# Nanobody replacements against a Tepidibacter FeoA family protein

The target is a FeoA family protein from Tepidibacter.

Target sequence: MQTTLKDLDIEKKCIVIGLLNDGISRRRMLDLGIVPGALIEGIRKSPLGEPKLYKIKGALIALRKEETVNILVKIVEK

Starting nanobody, numbered sequentially along the chain: QVQLQESGGGLVMTGGSLRLSCAVSGRTLDDLTIAWFRQAPGKEREFVSGMVWVIDRTYSADSVKDRFTISRDKTKNTVYLQMNSLKPEDTAVYYCAARELSEYLKSRRPSDYDYWGQGTQVTVSS

Predicted starting complex, target first:
């Protein structure tokens, strides 16, 4: 199932397909390891629901909805 | 094997409206970005509007973004371009194009698109 990273539930995993943003925002995502083929796992959300924590290449990265709506992913089932 | 068929072109007066359709066949659209390009006589193809189908995310050239709207009908596997407030400068052959999803999801370059329709003529008269 293909969707944006925003829709990844806690304890679920996905594979990055590509990025919708350009410029500085795109470079920042690439620097965080959010590249095609990368595995991302939803870890938890903050007490206010945002940002959410994701595991990306072994690091815990906090991302907000404004960022995750721009990351196209394929949900890994099982 | 993706096949694209444009329709809906024609002659319209300045200020009028047209809706172009792009019917897509041969595969599911979930793996595609679909875009409209146009080419006026003697000019290179230029990007008009596009959509990452599966997430209904759209993007448009600045010159048309407040007049043209791209949309989809999932049951018909069809992408539409609603063109309002048409100007003589919009006169062109309009092409529907598609590409497989990749890291550059919102590409505006014709060379990035692998599948092309045959085009439909839009003529806007004074």
């Amino acid at each position: 199932m293909q969707t944006t990273l925003k829709d990844l539930d806690i304890e679920k995993k996905c594979i990055v397909i590509g990025l919708l943003n350009d410029g500085i925002s795109r470079r920042r995502m690439l620097d965080l390891g959010i590249v095609p083929g990368a595995l991302i796992e939803g870890i938890r959300k903050s007490p206010l629901g945002e940002p959410k924590l994701y595991k990306i290449k072994g690091a815990l990265i906090a991302l907000r909805k404004e960022e995750t709506v721009n990351i196209l992913v394929k949900i890994v089932e099982k | 094997q993706v096949q694209l068929q444009e329709s809906g072109g024609g002659l319209v007066m300045t200020g009028g409206s047209l809706r172009l359709s792009c019917a897509v066949s041969g595969r599911t659209l979930d793996d595609l970005t679909i875009a409209w390009f146009r080419q006026a006589p003697g000019k290179e193809r230029e990007f008009v509007s596009g959509m990452v189908w599966v997430i209904d995310r759209t993007y448009s050239a600045d010159s048309v973004k407040d007049r043209f709207t791209i949309s989809r009908d999932k049951t018909k596997n069809t992408v539409y371009l609603q063109m309002n407030s048409l100007k003589p400068e919009d006169t062109a052959v309009y092409y529907c194009a598609a590409r497989e999803l990749s890291e550059y999801l919102k590409s505006r370059r014709p060379s990035d698109y692998d599948y092309w329709g045959q085009g439909t003529q839009v003529t806007v008269s004074s």

None of these binders has been made or tested, so every structure and binding effect is a prediction.

## R57Y/L105Y

Does R57Y/L105Y raise, lower or preserve the starting design's binding?

Prediction: It lowers it sharply. In CDR2, R57 hydrogen-bonds to the target's N70 and V69 backbone and rests against L20. In CDR3, L105 lies across target G18, L19, L20 and L72. The two tyrosines leave no reliable bound structure, so their effects cannot be separated. The starting design remains the best design so far, and only improvements carry forward.

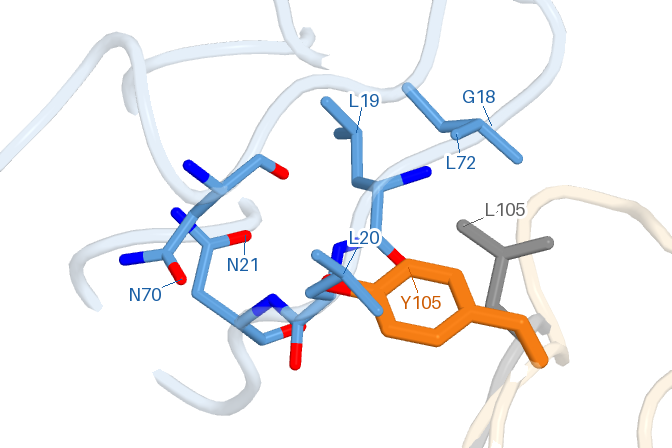
L105Y, laid onto the earlier design's pose near target G18, L19, L20 and L72, with the old side chain gray, the new one orange and target residues blue. Only one of the repeated predictions is pictured each time, with dashes for its possible hydrogen bonds; the description keeps to bonds found in a majority of the models.

## D30L/V54Y

What happens to affinity when D30L/V54Y is introduced?

Prediction: Affinity falls steeply. The binder's D30, in CDR1, only grazes target Q2, while V54, in CDR2, sits against it. The candidate cannot be placed on the target with confidence. Tyrosine may be too bulky at 54, but removing the charge at 30 could also matter.

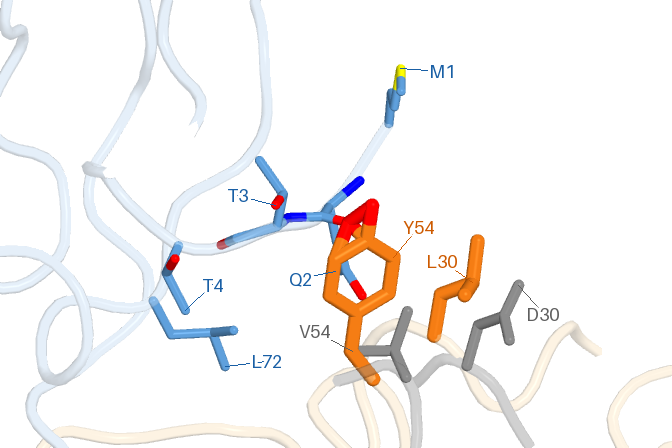
D30L/V54Y near target Q2, T3 and L72.

## I55V/R57G

Is I55V/R57G likely to strengthen, weaken or preserve binding?

Prediction: It weakens it greatly, by this estimate. In CDR2, I55 nestles among target T3, T4, L20 and L72. Valine offers less greasy surface, and glycine has no side chain to make R57's hydrogen bonds. Either loss could explain why no dependable complex emerges.

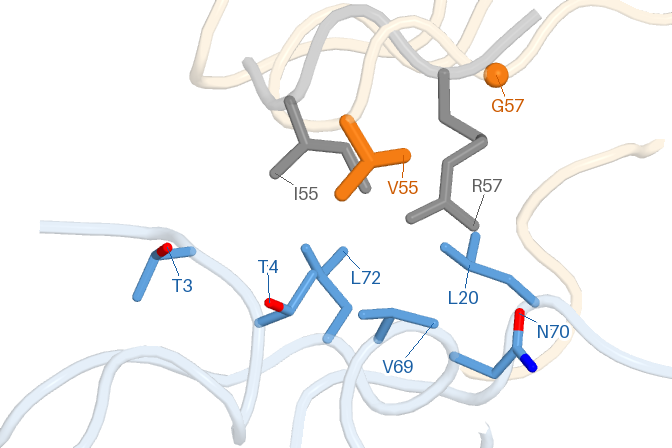
I55V/R57G beside target T3, T4, L20, V69, N70 and L72.

## L101Y/S102G

Does L101Y/S102G disrupt association with the target?

Prediction: No, association is promoted. In CDR3, L101 only brushes target Q2, I17 and L72, whereas Y101 settles against I17 and L72. Like the serine before it, G102 skims target I17 and G18.

Elsewhere, the binder's V52, V54 and E103 gain contact with target L20, L72 and L30 respectively, while I55 loses T4. The ring plausibly covers the hydrophobic strand residues better, and glycine may help the loop settle, but neither is tried alone. This becomes the best design so far.

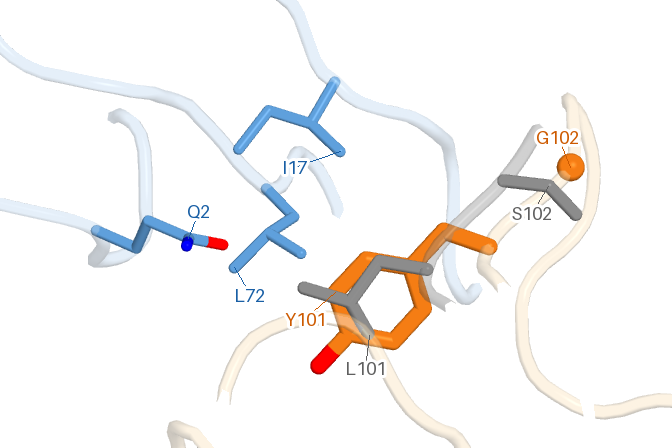
L101Y/S102G beside target Q2, I17 and L72.

## Y104T/L105R

Does Y104T/L105R raise, lower or maintain binding?

Prediction: It lowers it drastically. In CDR3, Y104 spreads over target L20, N21, D22 and R26, and L105 shares a backbone hydrogen bond with target L19. The candidate has no trustworthy bound position. Threonine's short reach may contribute, as may a long, charged arginine among the target's leucines.

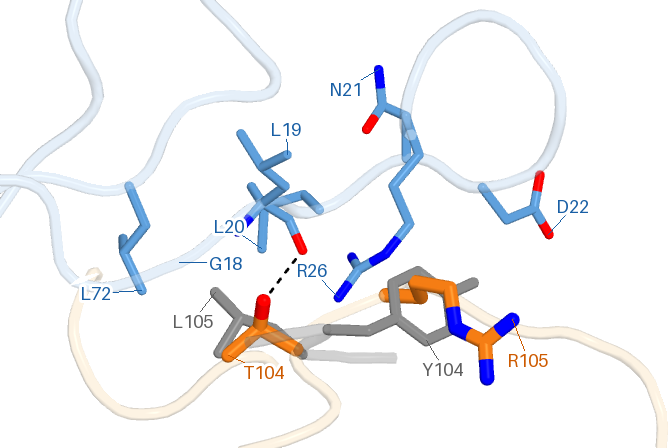
Y104T/L105R near target L19, L20, D22, R26 and L72.

## V54F/L105V

How does affinity respond to V54F/L105V?

Prediction: Affinity falls. V105 keeps leucine's contacts, including the backbone bond to target L19. F54 stays against target Q2 but trades L72 for T3, while the binder's I55 loses T3 and Y104 loses L20. The ring may be displacing its neighbor, though valine could share the blame.

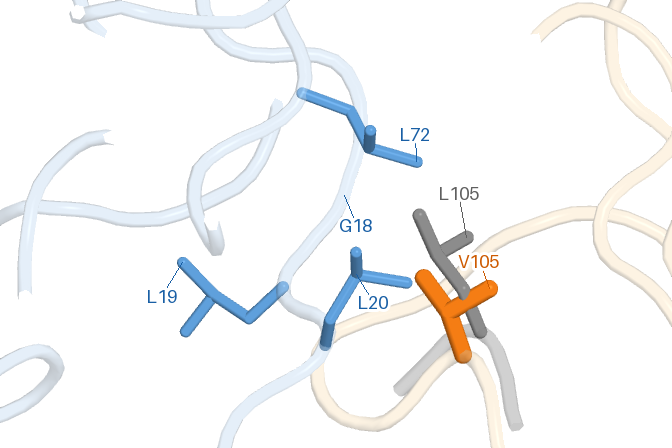
L105V against target G18, L19, L20 and L72.

## V54I/L105G

What is the best estimate for V54I/L105G: stronger, weaker or unchanged binding?

Prediction: Much weaker, with no convincing complex. Isoleucine adds bulk where V54 meets target Q2 and L72. Glycine removes the side chain at 105 and may loosen the backbone that bonds to target L19. Which matters more is unresolved.

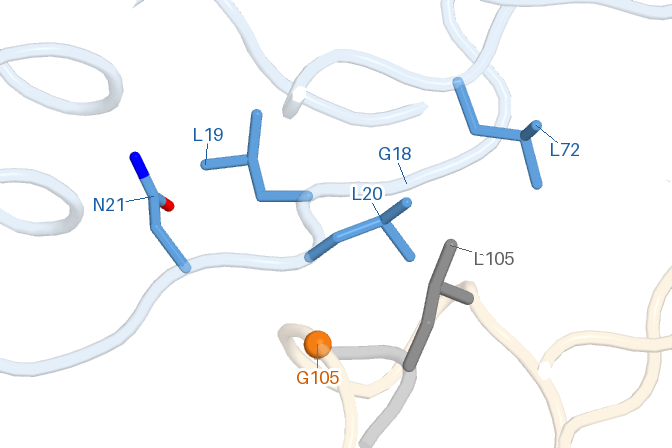
L105G near target G18, L19, L20 and L72.

## V54T

Does V54T disrupt the binder's hold on the target?

Prediction: No, association is essentially unaffected. Threonine has nearly valine's shape, keeps the contacts with target Q2 and L72, and adds a hydrogen bond to Q2. That bond may merely repay the cost of taking a hydroxyl out of water. The best design so far keeps V54.

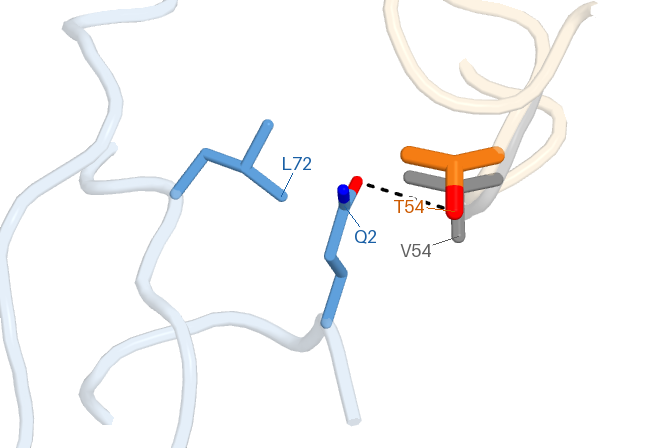
V54T beside target Q2 and L72.

## R57N

Will R57N raise, lower or preserve binding?

Prediction: It lowers it severely. Arginine reaches along target L20 to hydrogen-bond with N70 and the V69 backbone. Asparagine can also donate hydrogen bonds, but it is neutral and probably too short, and no reliable complex results. Made alone, this replacement shows that R57 matters in its own right.

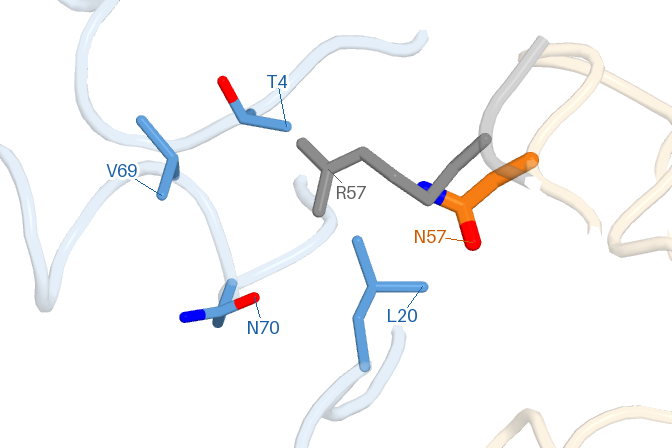
R57N near target T4, L20, V69 and N70.

## D31E/Y104F

What happens to affinity with D31E/Y104F?

Prediction: Affinity drops steeply. In CDR1, D31 hydrogen-bonded to target Q2 at the start but now only grazes it. Glutamate lengthens that side chain, while phenylalanine removes the hydroxyl from the ring lying against target L20, N21, D22 and R26. The candidate's placement is uncertain, and the old contacts do not explain so large a loss.

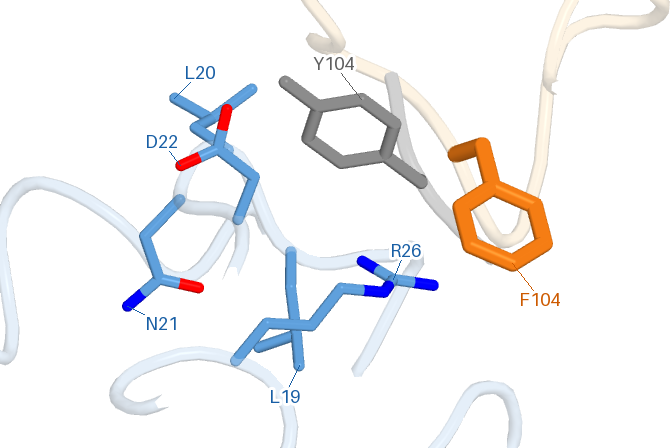
Y104F near target L20, N21, D22 and R26.

## D31A/Y104N

Should D31A/Y104N strengthen, weaken or preserve binding?

Prediction: It weakens it greatly. A31 makes no lasting contact, and N104 only brushes target L19 and R26. The binder's Y101 gains a hydrogen bond to target Q2, but I55 loses T3. The thinner contact at 104 may be costly, although the change at 31 cannot be excluded.

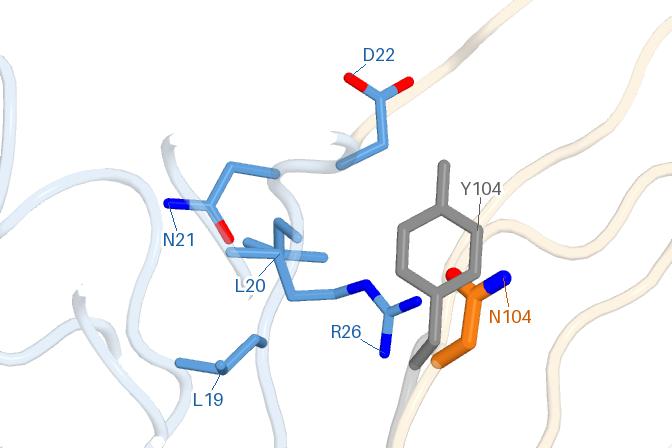
Y104N near target L19, L20, D22 and R26.

## Y104M

Does Y104M disrupt association?

Prediction: Yes, severely. Methionine still leans on target R26 but gives up tyrosine's contacts with L20, N21 and D22. With nothing else replaced to compensate, a flexible, nonpolar chain seems a poor substitute on this largely polar patch.

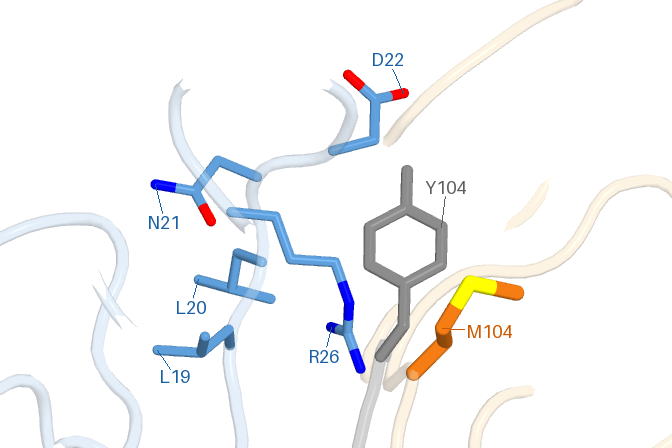
Y104M near target L20, N21, D22 and R26.

## V54H

Does V54H raise binding, lower it or leave it alone?

Prediction: It lowers it sharply. Histidine keeps target Q2 but loses L72, and the binder's I55 loses T3. New hydrogen bonds to Q2, from the binder's D30 backbone and Y101, do not make up for it. The same losses accompanied F54, suggesting that a ring fits this site poorly.

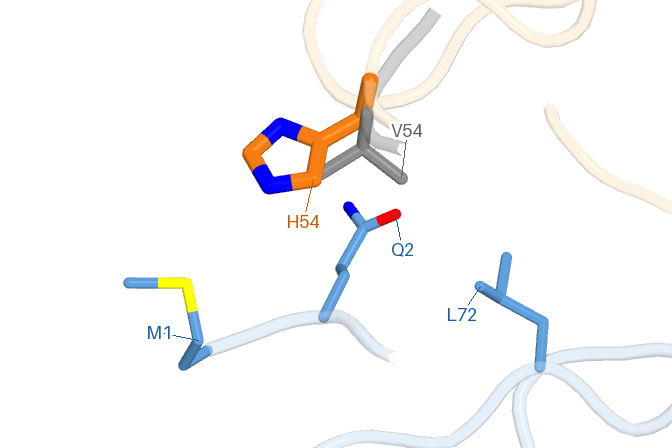
V54H beside target M1, Q2 and L72.

## L29A

What does L29A do to affinity?

Prediction: Affinity rises. Neither leucine nor alanine at this CDR1 position makes sustained contact with the target, so the contacts do not explain the gain. An indirect effect on loop shape is possible. A29 joins Y101 and G102 in the best design so far.

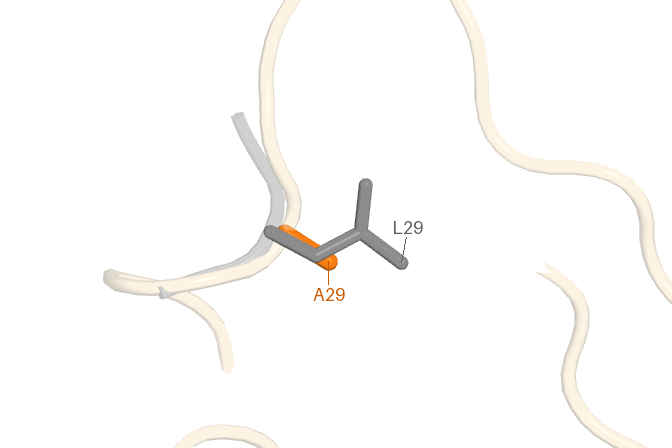
L29A, with no target residue close enough to be drawn.

## G102W/E103Q

Would G102W/E103Q strengthen, weaken or preserve binding?

Prediction: It weakens it greatly, by this estimate. G102 lies close to target I17 and G18, where tryptophan may not fit. Its CDR3 neighbor E103 forms a salt bridge with target R26, shares a backbone bond with L19, and touches L30 and P36. Neutral glutamine cannot keep the salt bridge. Either change might account for the lack of a credible complex.

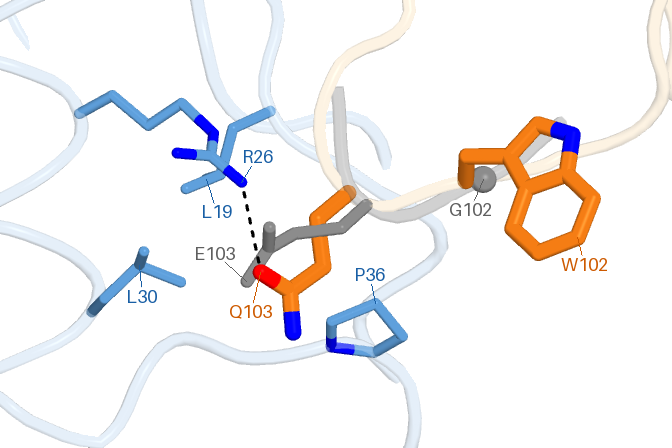
G102W/E103Q near target L19, R26, L30 and P36.

## Y104R/L105S

Does Y104R/L105S disrupt association with the target?

Prediction: No, association is promoted. R104 gives up tyrosine's contacts with target L20, N21 and D22 and lies against R26, despite their like charges. S105 sheds leucine's hydrophobic contacts, but keeps the backbone bond to target L19 and adds a hydrogen bond from its hydroxyl to that same backbone.

The loop's bonding shifts too. The binder's G102 takes over E103's backbone bond to L19, and E103's backbone now bonds to target R26. Meanwhile, the binder's I55 and R57 lose contact with L20. Better hydrogen bonding along the target's strand may outweigh the lost packing, but the credit belongs to the pair. This becomes the best design so far.

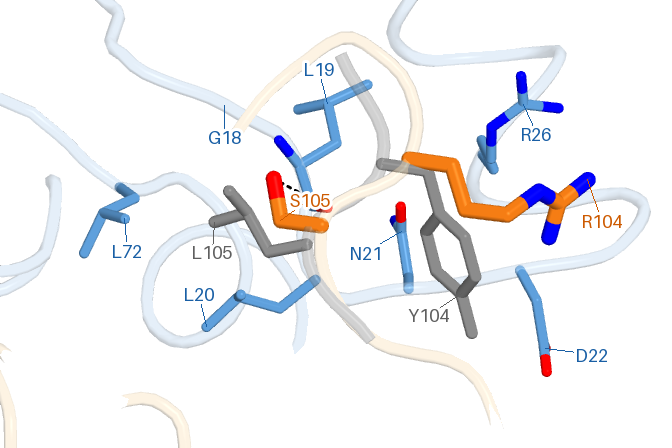
Y104R/L105S beside target L19, L20, D22 and R26.

## G102Y/S105F

Does G102Y/S105F raise, lower or preserve binding?

Prediction: It lowers it drastically, leaving no dependable bound structure. Both G102 and S105 hydrogen-bond to the backbone of target L19. Aromatic rings may crowd that close approach, and phenylalanine also lacks serine's hydroxyl. The best design so far stands.

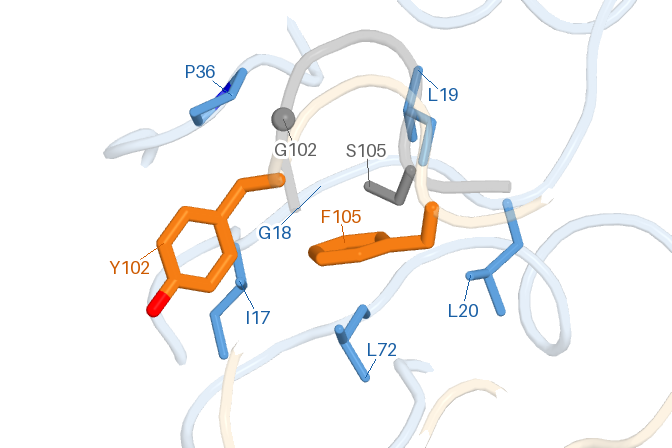
G102Y/S105F near target I17, G18, L19, L20 and L72.

## What this target wants from a binder

The best design overall carries L29A/L101Y/S102G/Y104R/L105S. It is predicted to bind far better than the starting design, with a confidently modelled interface.

Final sequence: QVQLQESGGGLVMTGGSLRLSCAVSGRTADDLTIAWFRQAPGKEREFVSGMVWVIDRTYSADSVKDRFTISRDKTKNTVYLQMNSLKPEDTAVYYCAAREYGERSKSRRPSDYDYWGQGTQVTVSS

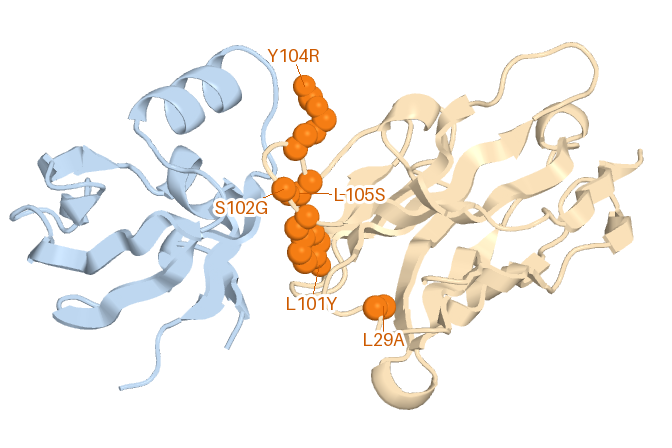
The whole final complex, with the target pale blue, the binder pale orange and side chains that differ from the start as orange spheres.

In CDR2, the predictions favor long, hydrogen-bonding R57 to reach target N70 and the V69 backbone. Hydrophobic V52 covers target L20 and L72, and I55 covers T3 and L72. Position 54, against target Q2, suits a small branched side chain, either valine or threonine.

In CDR3, they favor aromatic Y101 over target I17 and L72, with small G102 and S105 bonding to the L19 backbone. E103 meets target R26, L30 and P36, and K106 rests on L20, though neither is replaced alone. At 104, tyrosine serves alongside L105, and arginine alongside S105, so those positions are best judged together. Away from the interface, alanine is favored over leucine at 29.

The predictions argue against shortening R57, placing a ring at 54, or putting methionine at 104 beside L105. Bulky aromatics at 102 and 105 also fare poorly, though they appear only in paired replacements. Extra hydrogen bonds to target Q2 bring no predicted gain in these candidates, while the best design concentrates its CDR3 hydrogen bonds around target L19.